Nanobody edits against a Sphingomonas GFA family protein

This site on a GFA family protein from Sphingomonas mixes hydrophobic and charged side chains across strands and loops. A binder has to cover the greasy parts without stranding polar groups that would otherwise be satisfied by water. Every structure and binding outcome here is computed, and none has been measured.

Target: MSIDGRCHCGACTVRLPRLPDSVTECNCSLCRATGFRGVYFRSDEIEIAGDFDSYVRSDIGEAFLRNFRCSNCGMATHWEPLTAPPHERMGVNANMLDPTAIAGLPVRHVDGASW

Starting nanobody: QVQLVESGGGLVQAGGSLRLSCAASGFSVSTSYMRWYRQAPGKEREWVAAIYGEGGRIYYADSVKGRFTISRDNAKNTVYLQMNSLKPEDTAVYYCNVKAILSPDRYSFYWGQGTQVTVSA

Co-folded model of the target and the binder:
Amino acid sequence: MSIDGRCHCGACTVRLPRLPDSVTECNCSLCRATGFRGVYFRSDEIEIAGDFDSYVRSDIGEAFLRNFRCSNCGMATHWEPLTAPPHERMGVNANMLDPTAIAGLPVRHVDGASW
Amino acid sequence: QVQLVESGGGLVQAGGSLRLSCAASGFSVSTSYMRWYRQAPGKEREWVAAIYGEGGRIYYADSVKGRFTISRDNAKNTVYLQMNSLKPEDTAVYYCNVKAILSPDRYSFYWGQGTQVTVSA
């Protein structure tokens, strides 16, 4: 059962292969500032469409992720490792999904600020 | 802007071959991440093959390894999928997909319209 998501304006979309088991909230400065809440999948099981701007964190010594946002509405959408795809793990912003579909999922808290 | 046009689909008997083309415009295939997907009737779309980046690293799904070959022609800005030893299970609409790098911080994820491949017993 696939699950569809979109940015606020709808120009960027995602299709997940299944409902995620949990939503992850990281307390690092980027996730706090953007409101990003993570759900994780392999890159080859996700369908993504749209135009995106990206950001690699400039405030840390060895950034390892490319963070994407919708080029029209600015919503944080997903991230990928900087390594070449396919990726065993990438993150999608749970806020792209219907809030009623994810309301009952457990929330996992990760101390990314200590990294 | 970013466009992908698939072609080369058709009807073929089991054991036969087809070559699909994905002509790209609005970005360079030589530096982007190009993939083939397929969707059989009543099934979810599945990944088939990929050719990634300037180094041209190539990946295949297990179900097509040894039978399908992805390649690209940078001068024609086109990606190909050579499909040999076709089976009825390969019947699907085949889609070209790109993660196009438009500038160091600007990306487009785009899907072509698809081309039908039908493999008869």

Numbering is sequential along each chain, with no antibody scheme applied. Edits are always in the binder, and each round is compared with the parent sequence, the best design up to that point. Initially, binder CDR3 runs along target residues 48 to 54, while CDR1 and CDR2 meet a proline-rich target loop.

Round 1. D105N and S108R alter CDR3, where D105 pairs its backbone with target S54 and S108 hydrogen bonds to target D51. With these edits, the binder is predicted to grip far worse. No reliable pose emerges. Arginine may be too bulky despite the nearby acid, but the edits cannot be separated.

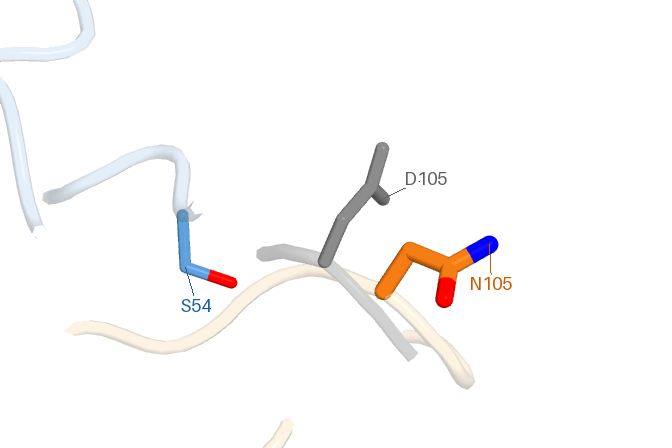
D105N beside target S54, overlaid on the parent's pose, with the old side chain gray, the new one orange and target residues blue. The close-ups each come from a single predicted structure, whose polar contacts are dashed; only those that persist from model to model count as bonds in the text.

Round 2. Y107H replaces a tyrosine that pairs backbones with target F52, packs against target S54, R66 and F68, and hydrogen bonds to R66. Introducing it is expected to lower binding sharply. The complex cannot be placed with confidence. Histidine is probably too short and polar to do the tyrosine's work.

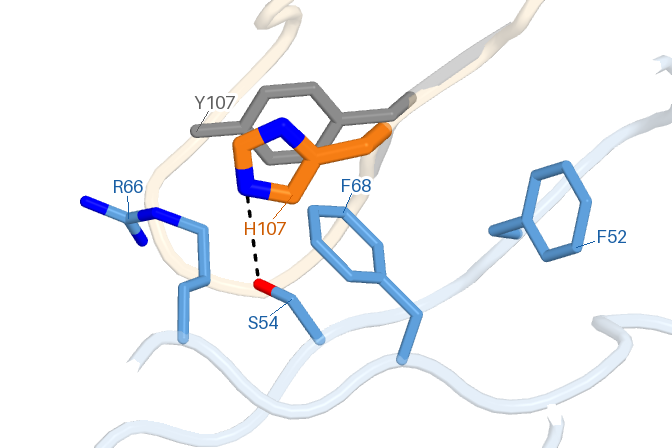
Y107H with target F52, S54, R66 and F68.

Round 3. R35N changes a CDR1 residue without a lasting contact, and R106Y replaces the salt bridge partner of target D53. Judged against the parent sequence, the pair confers greatly diminished predicted binding. The pose is uncertain. Losing the charge pair is a plausible cause, though R35N may contribute.

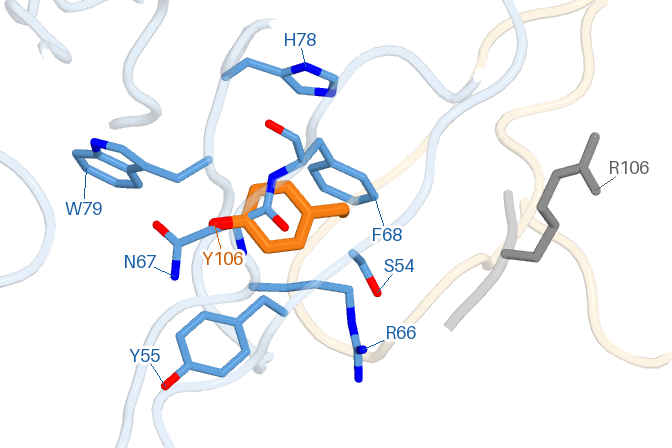
R106Y overlaid on the parent's pose, near target S54, Y55, R66 and F68.

Round 4. P104D replaces a CDR3 proline whose backbone hydrogen bonds to target R66. The variant is predicted to perform worse than the parent sequence, and it has no dependable pose. Aspartate might seem suited to a nearby arginine, but proline's rigidity may matter more by presetting the loop.

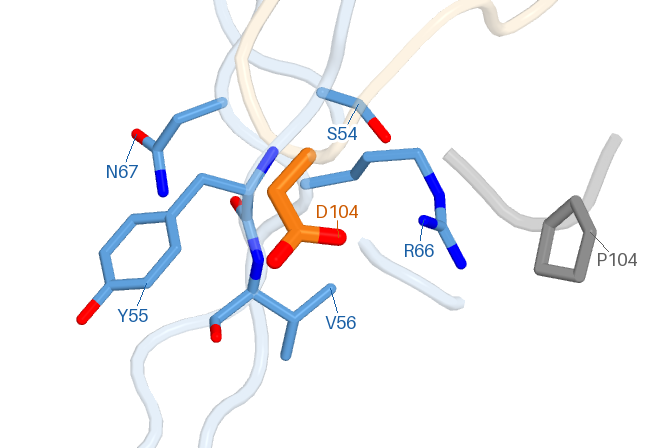
P104D overlaid on the parent's pose, near target S54, V56 and R66.

Round 5. R57V changes a CDR2 residue that only grazes target A84. F109Y adds a hydroxyl to a ring lying against target I48, A49, F52, F68 and H78, at a position that pairs backbones with target G50. The modelled bond with the target is far stronger than the parent's. V57 makes no lasting contact, while Y109 keeps the pairing and most of the packing and hydrogen bonds to H78. That bond is a likely benefit, although this round cannot divide the credit. Both edits carry forward.

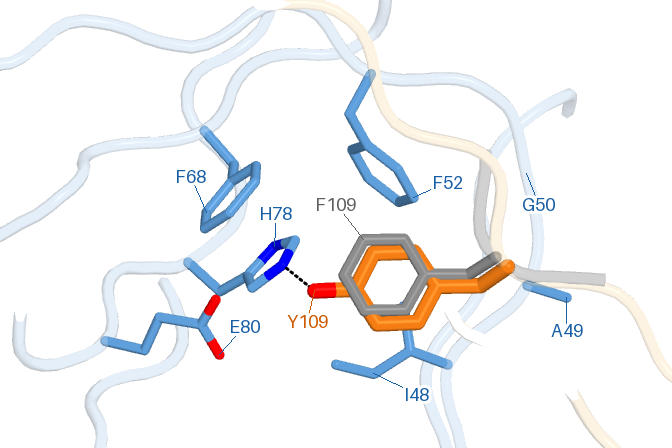
F109Y among target I48, A49, G50, F52, F68, H78 and E80.

Round 6. S108N enlarges the serine that hydrogen bonds to target D51. Predicted binding goes down. The asparagine bonds to the backbone of target G50 instead, apparently a poor exchange for a hydroxyl paired with a carboxylate.

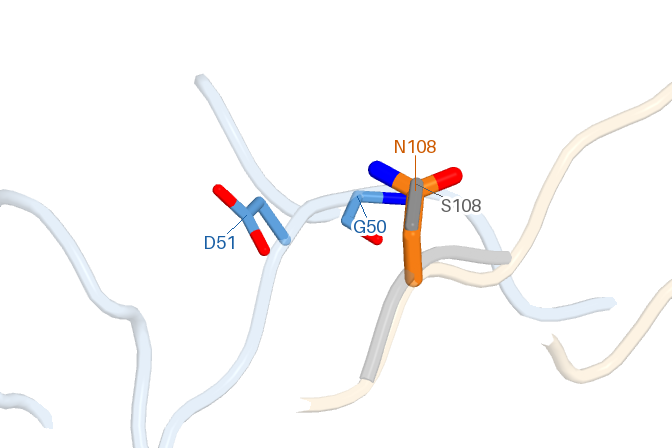
S108N beside target G50 and D51.

Round 7. S108V puts a nonpolar side chain in place of the same D51 partner. With it, the binder is expected to grip worse. Valine rests against D51, and binder R106 gains a salt bridge to that acid. Neither seems to make up for the serine's hydrogen bond, which asparagine also loses.

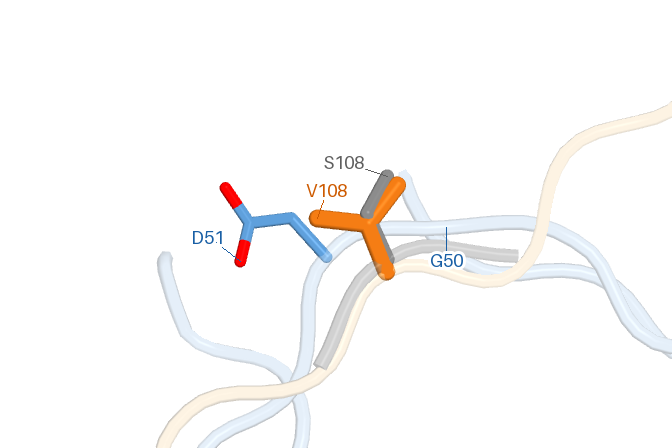
S108V beside target G50 and D51.

Round 8. Y52F, Y107R and Y109D replace tyrosines that contact, respectively, target P85 and P86, target R66 and F68, and the target patch around F52 and H78. Introducing them is predicted to lower binding steeply. No convincing pose remains. Swapping both CDR3 rings for charges probably undoes their packing, and the effect of Y52F is unresolved.

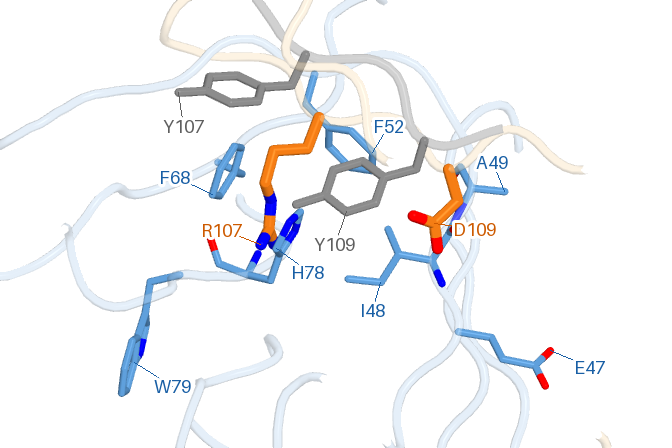
Y107R and Y109D overlaid on the parent's pose, near target I48, F52, F68 and H78.

Round 9. Y109L replaces the ring that packs against target I48, A49 and F52 and hydrogen bonds to target H78. Against the parent sequence, it confers much poorer computed binding. The pose is unreliable. Leucine has neither a flat face nor a hydroxyl, so hydrophobicity alone appears insufficient.

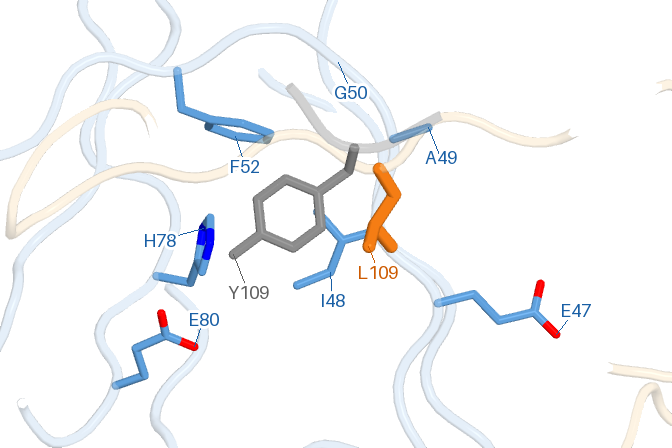
Y109L overlaid on the parent's pose, near target I48, F52, H78 and E80.

Round 10. S28T and A100V change residues without stable target contacts, while S108R replaces the partner of target D51. The variant is predicted to perform far worse than the parent sequence, with no trustworthy pose. S108R, shared with round 1, is the leading suspect, though it is not tested alone.

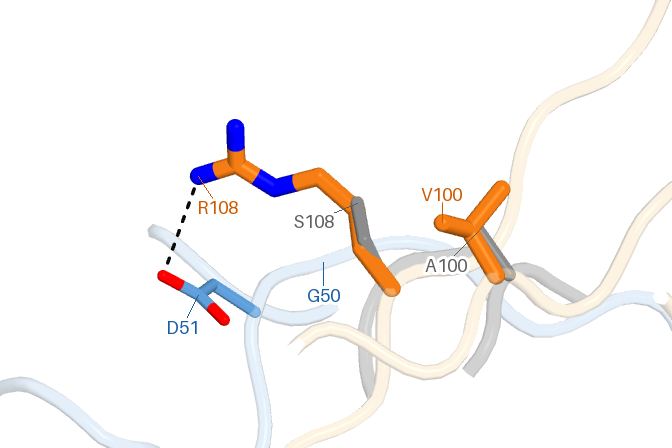
S108R and A100V, with target G50 and D51.

Round 11. E54S removes a CDR2 charge that has no persistent partner on the target. In this variant, the modelled bond is stronger than the parent's. The new serine has no such partner either, but binder W47 now packs against target P86. The binder may settle differently, though local contacts do not explain the gain. E54S joins the parent sequence.

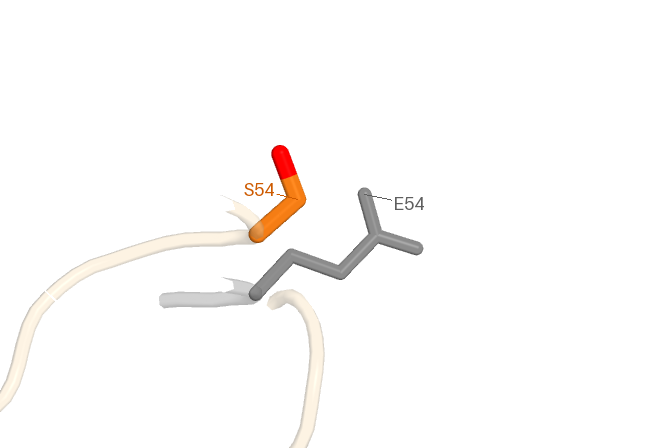
E54S, with no target residue close enough to draw.

Round 12. P104Q and Y107S replace residues that hydrogen bond to target R66, and Y109W replaces a tyrosine now bonded to both target H78 and E80. Predicted binding falls a long way, and the pose is poorly defined. A looser loop, a missing ring at 107 or an oversized one at 109 could each be responsible.

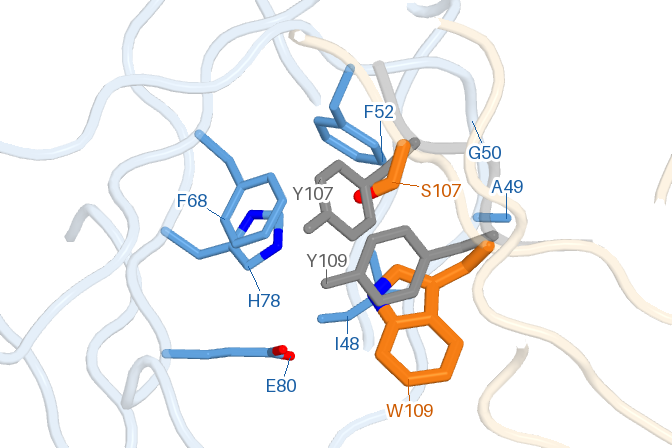
Y109W and Y107S overlaid on the parent's pose, near target F52, F68, H78 and E80.

Round 13. Y33N changes a CDR1 residue currently without a firm contact, Y59R replaces a ring on target P85 and P86, and Y109F removes the hydroxyl bonded to target H78 and E80. With these edits, the binder is expected to grip far worse. No pose is well supported. Lost proline packing and lost hydrogen bonds are both possible causes.

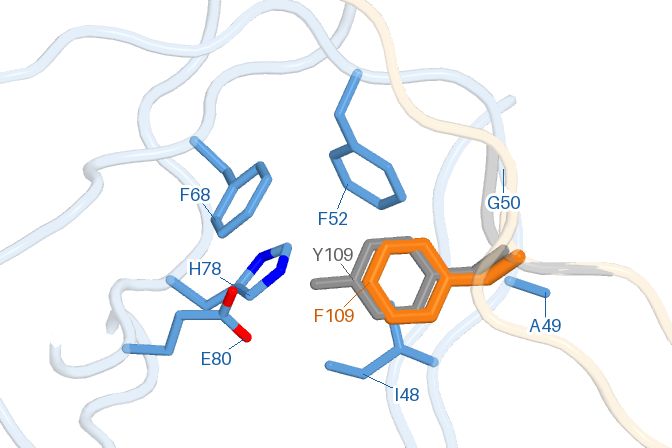
Y109F with target I48, F52, F68, H78 and E80.

Round 14. Y52P replaces the CDR2 ring lying on target A84, P85 and P86. Introducing it is predicted to lower binding. Proline keeps no steady hold on the target, presumably because it lacks the reach and aromatic face to cover that loop.

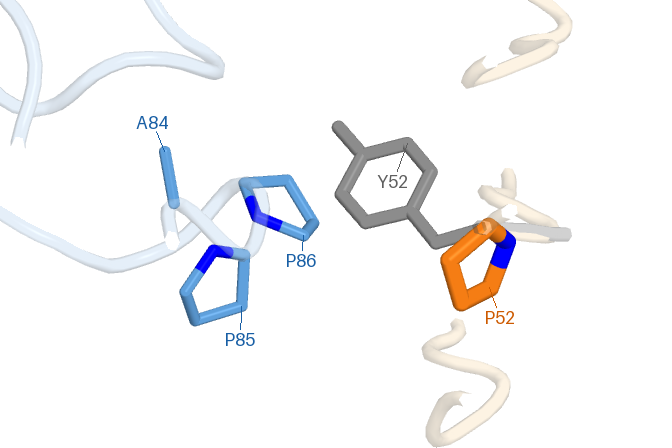
Y52P opposite target A84, P85 and P86.

Round 15. Y109F, this time alone, deletes the hydroxyl that bonds to target H78 and E80. Judged against the parent sequence, it confers greatly diminished predicted binding. Phenylalanine keeps the backbone pairing with target G50 and packs even more widely, including against target F68 and E80, but loses the side-chain hydrogen bonds. This points to the hydroxyl as critical and supports F109Y as a source of the gain in round 5.

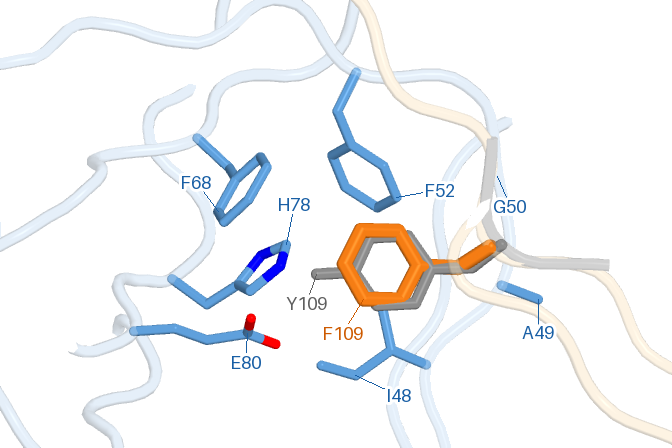
Y109F among target I48, A49, G50, F52, F68, H78 and E80.

Round 16. S28T and I101P change residues without lasting contacts. D105N neutralizes an aspartate that now bonds to target S54 through both backbone and side chain and forms a salt bridge with target R66. The variant is predicted to perform better than the parent sequence. T28 and P101 gain no steady contacts, and N105 keeps only the backbone pairing, so contacts do not explain the result. Proline may stiffen CDR3, but no edit is isolated. All three are kept.

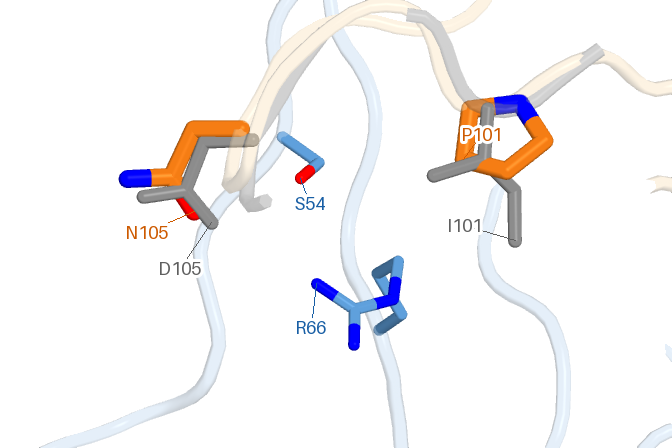
D105N and I101P, with target S54 and R66.

The round 16 design is the best overall, with far better predicted binding than the start and a confidently modelled interface. It carries S28T, E54S, R57V, I101P, D105N and F109Y.

Final nanobody: QVQLVESGGGLVQAGGSLRLSCAASGFTVSTSYMRWYRQAPGKEREWVAAIYGSGGVIYYADSVKGRFTISRDNAKNTVYLQMNSLKPEDTAVYYCNVKAPLSPNRYSYYWGQGTQVTVSA

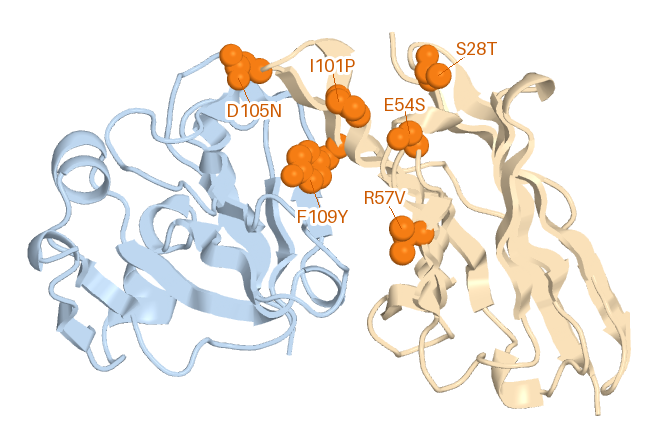
The final complex, with the target pale blue, the binder pale orange and side chains that differ from the start as orange spheres.

The predictions favor a CDR3 that pairs its backbone with target G50, F52 and S54. Binder position 109 wants tyrosine, with its ring on the hydrophobic patch and its hydroxyl reaching target H78 and E80. Position 107 favors another tyrosine, against target R66 and F68. Between them, a small serine at 108 suits target D51, and proline appears useful at 104, while 105 need not be charged.

Around this core, the models retain salt bridges from binder R106, K99 and R45 to target D53, E80 and E47, although none is tested alone. Aromatic binder residues W47, Y52 and Y59 cover the target's P85 and P86 loop, and serine is preferred to glutamate at binder 54. The predictions argue against losing the hydroxyl at 109, shrinking the rings at 52 or 107, enlarging 108, or adding a charge merely because an opposite one lies nearby.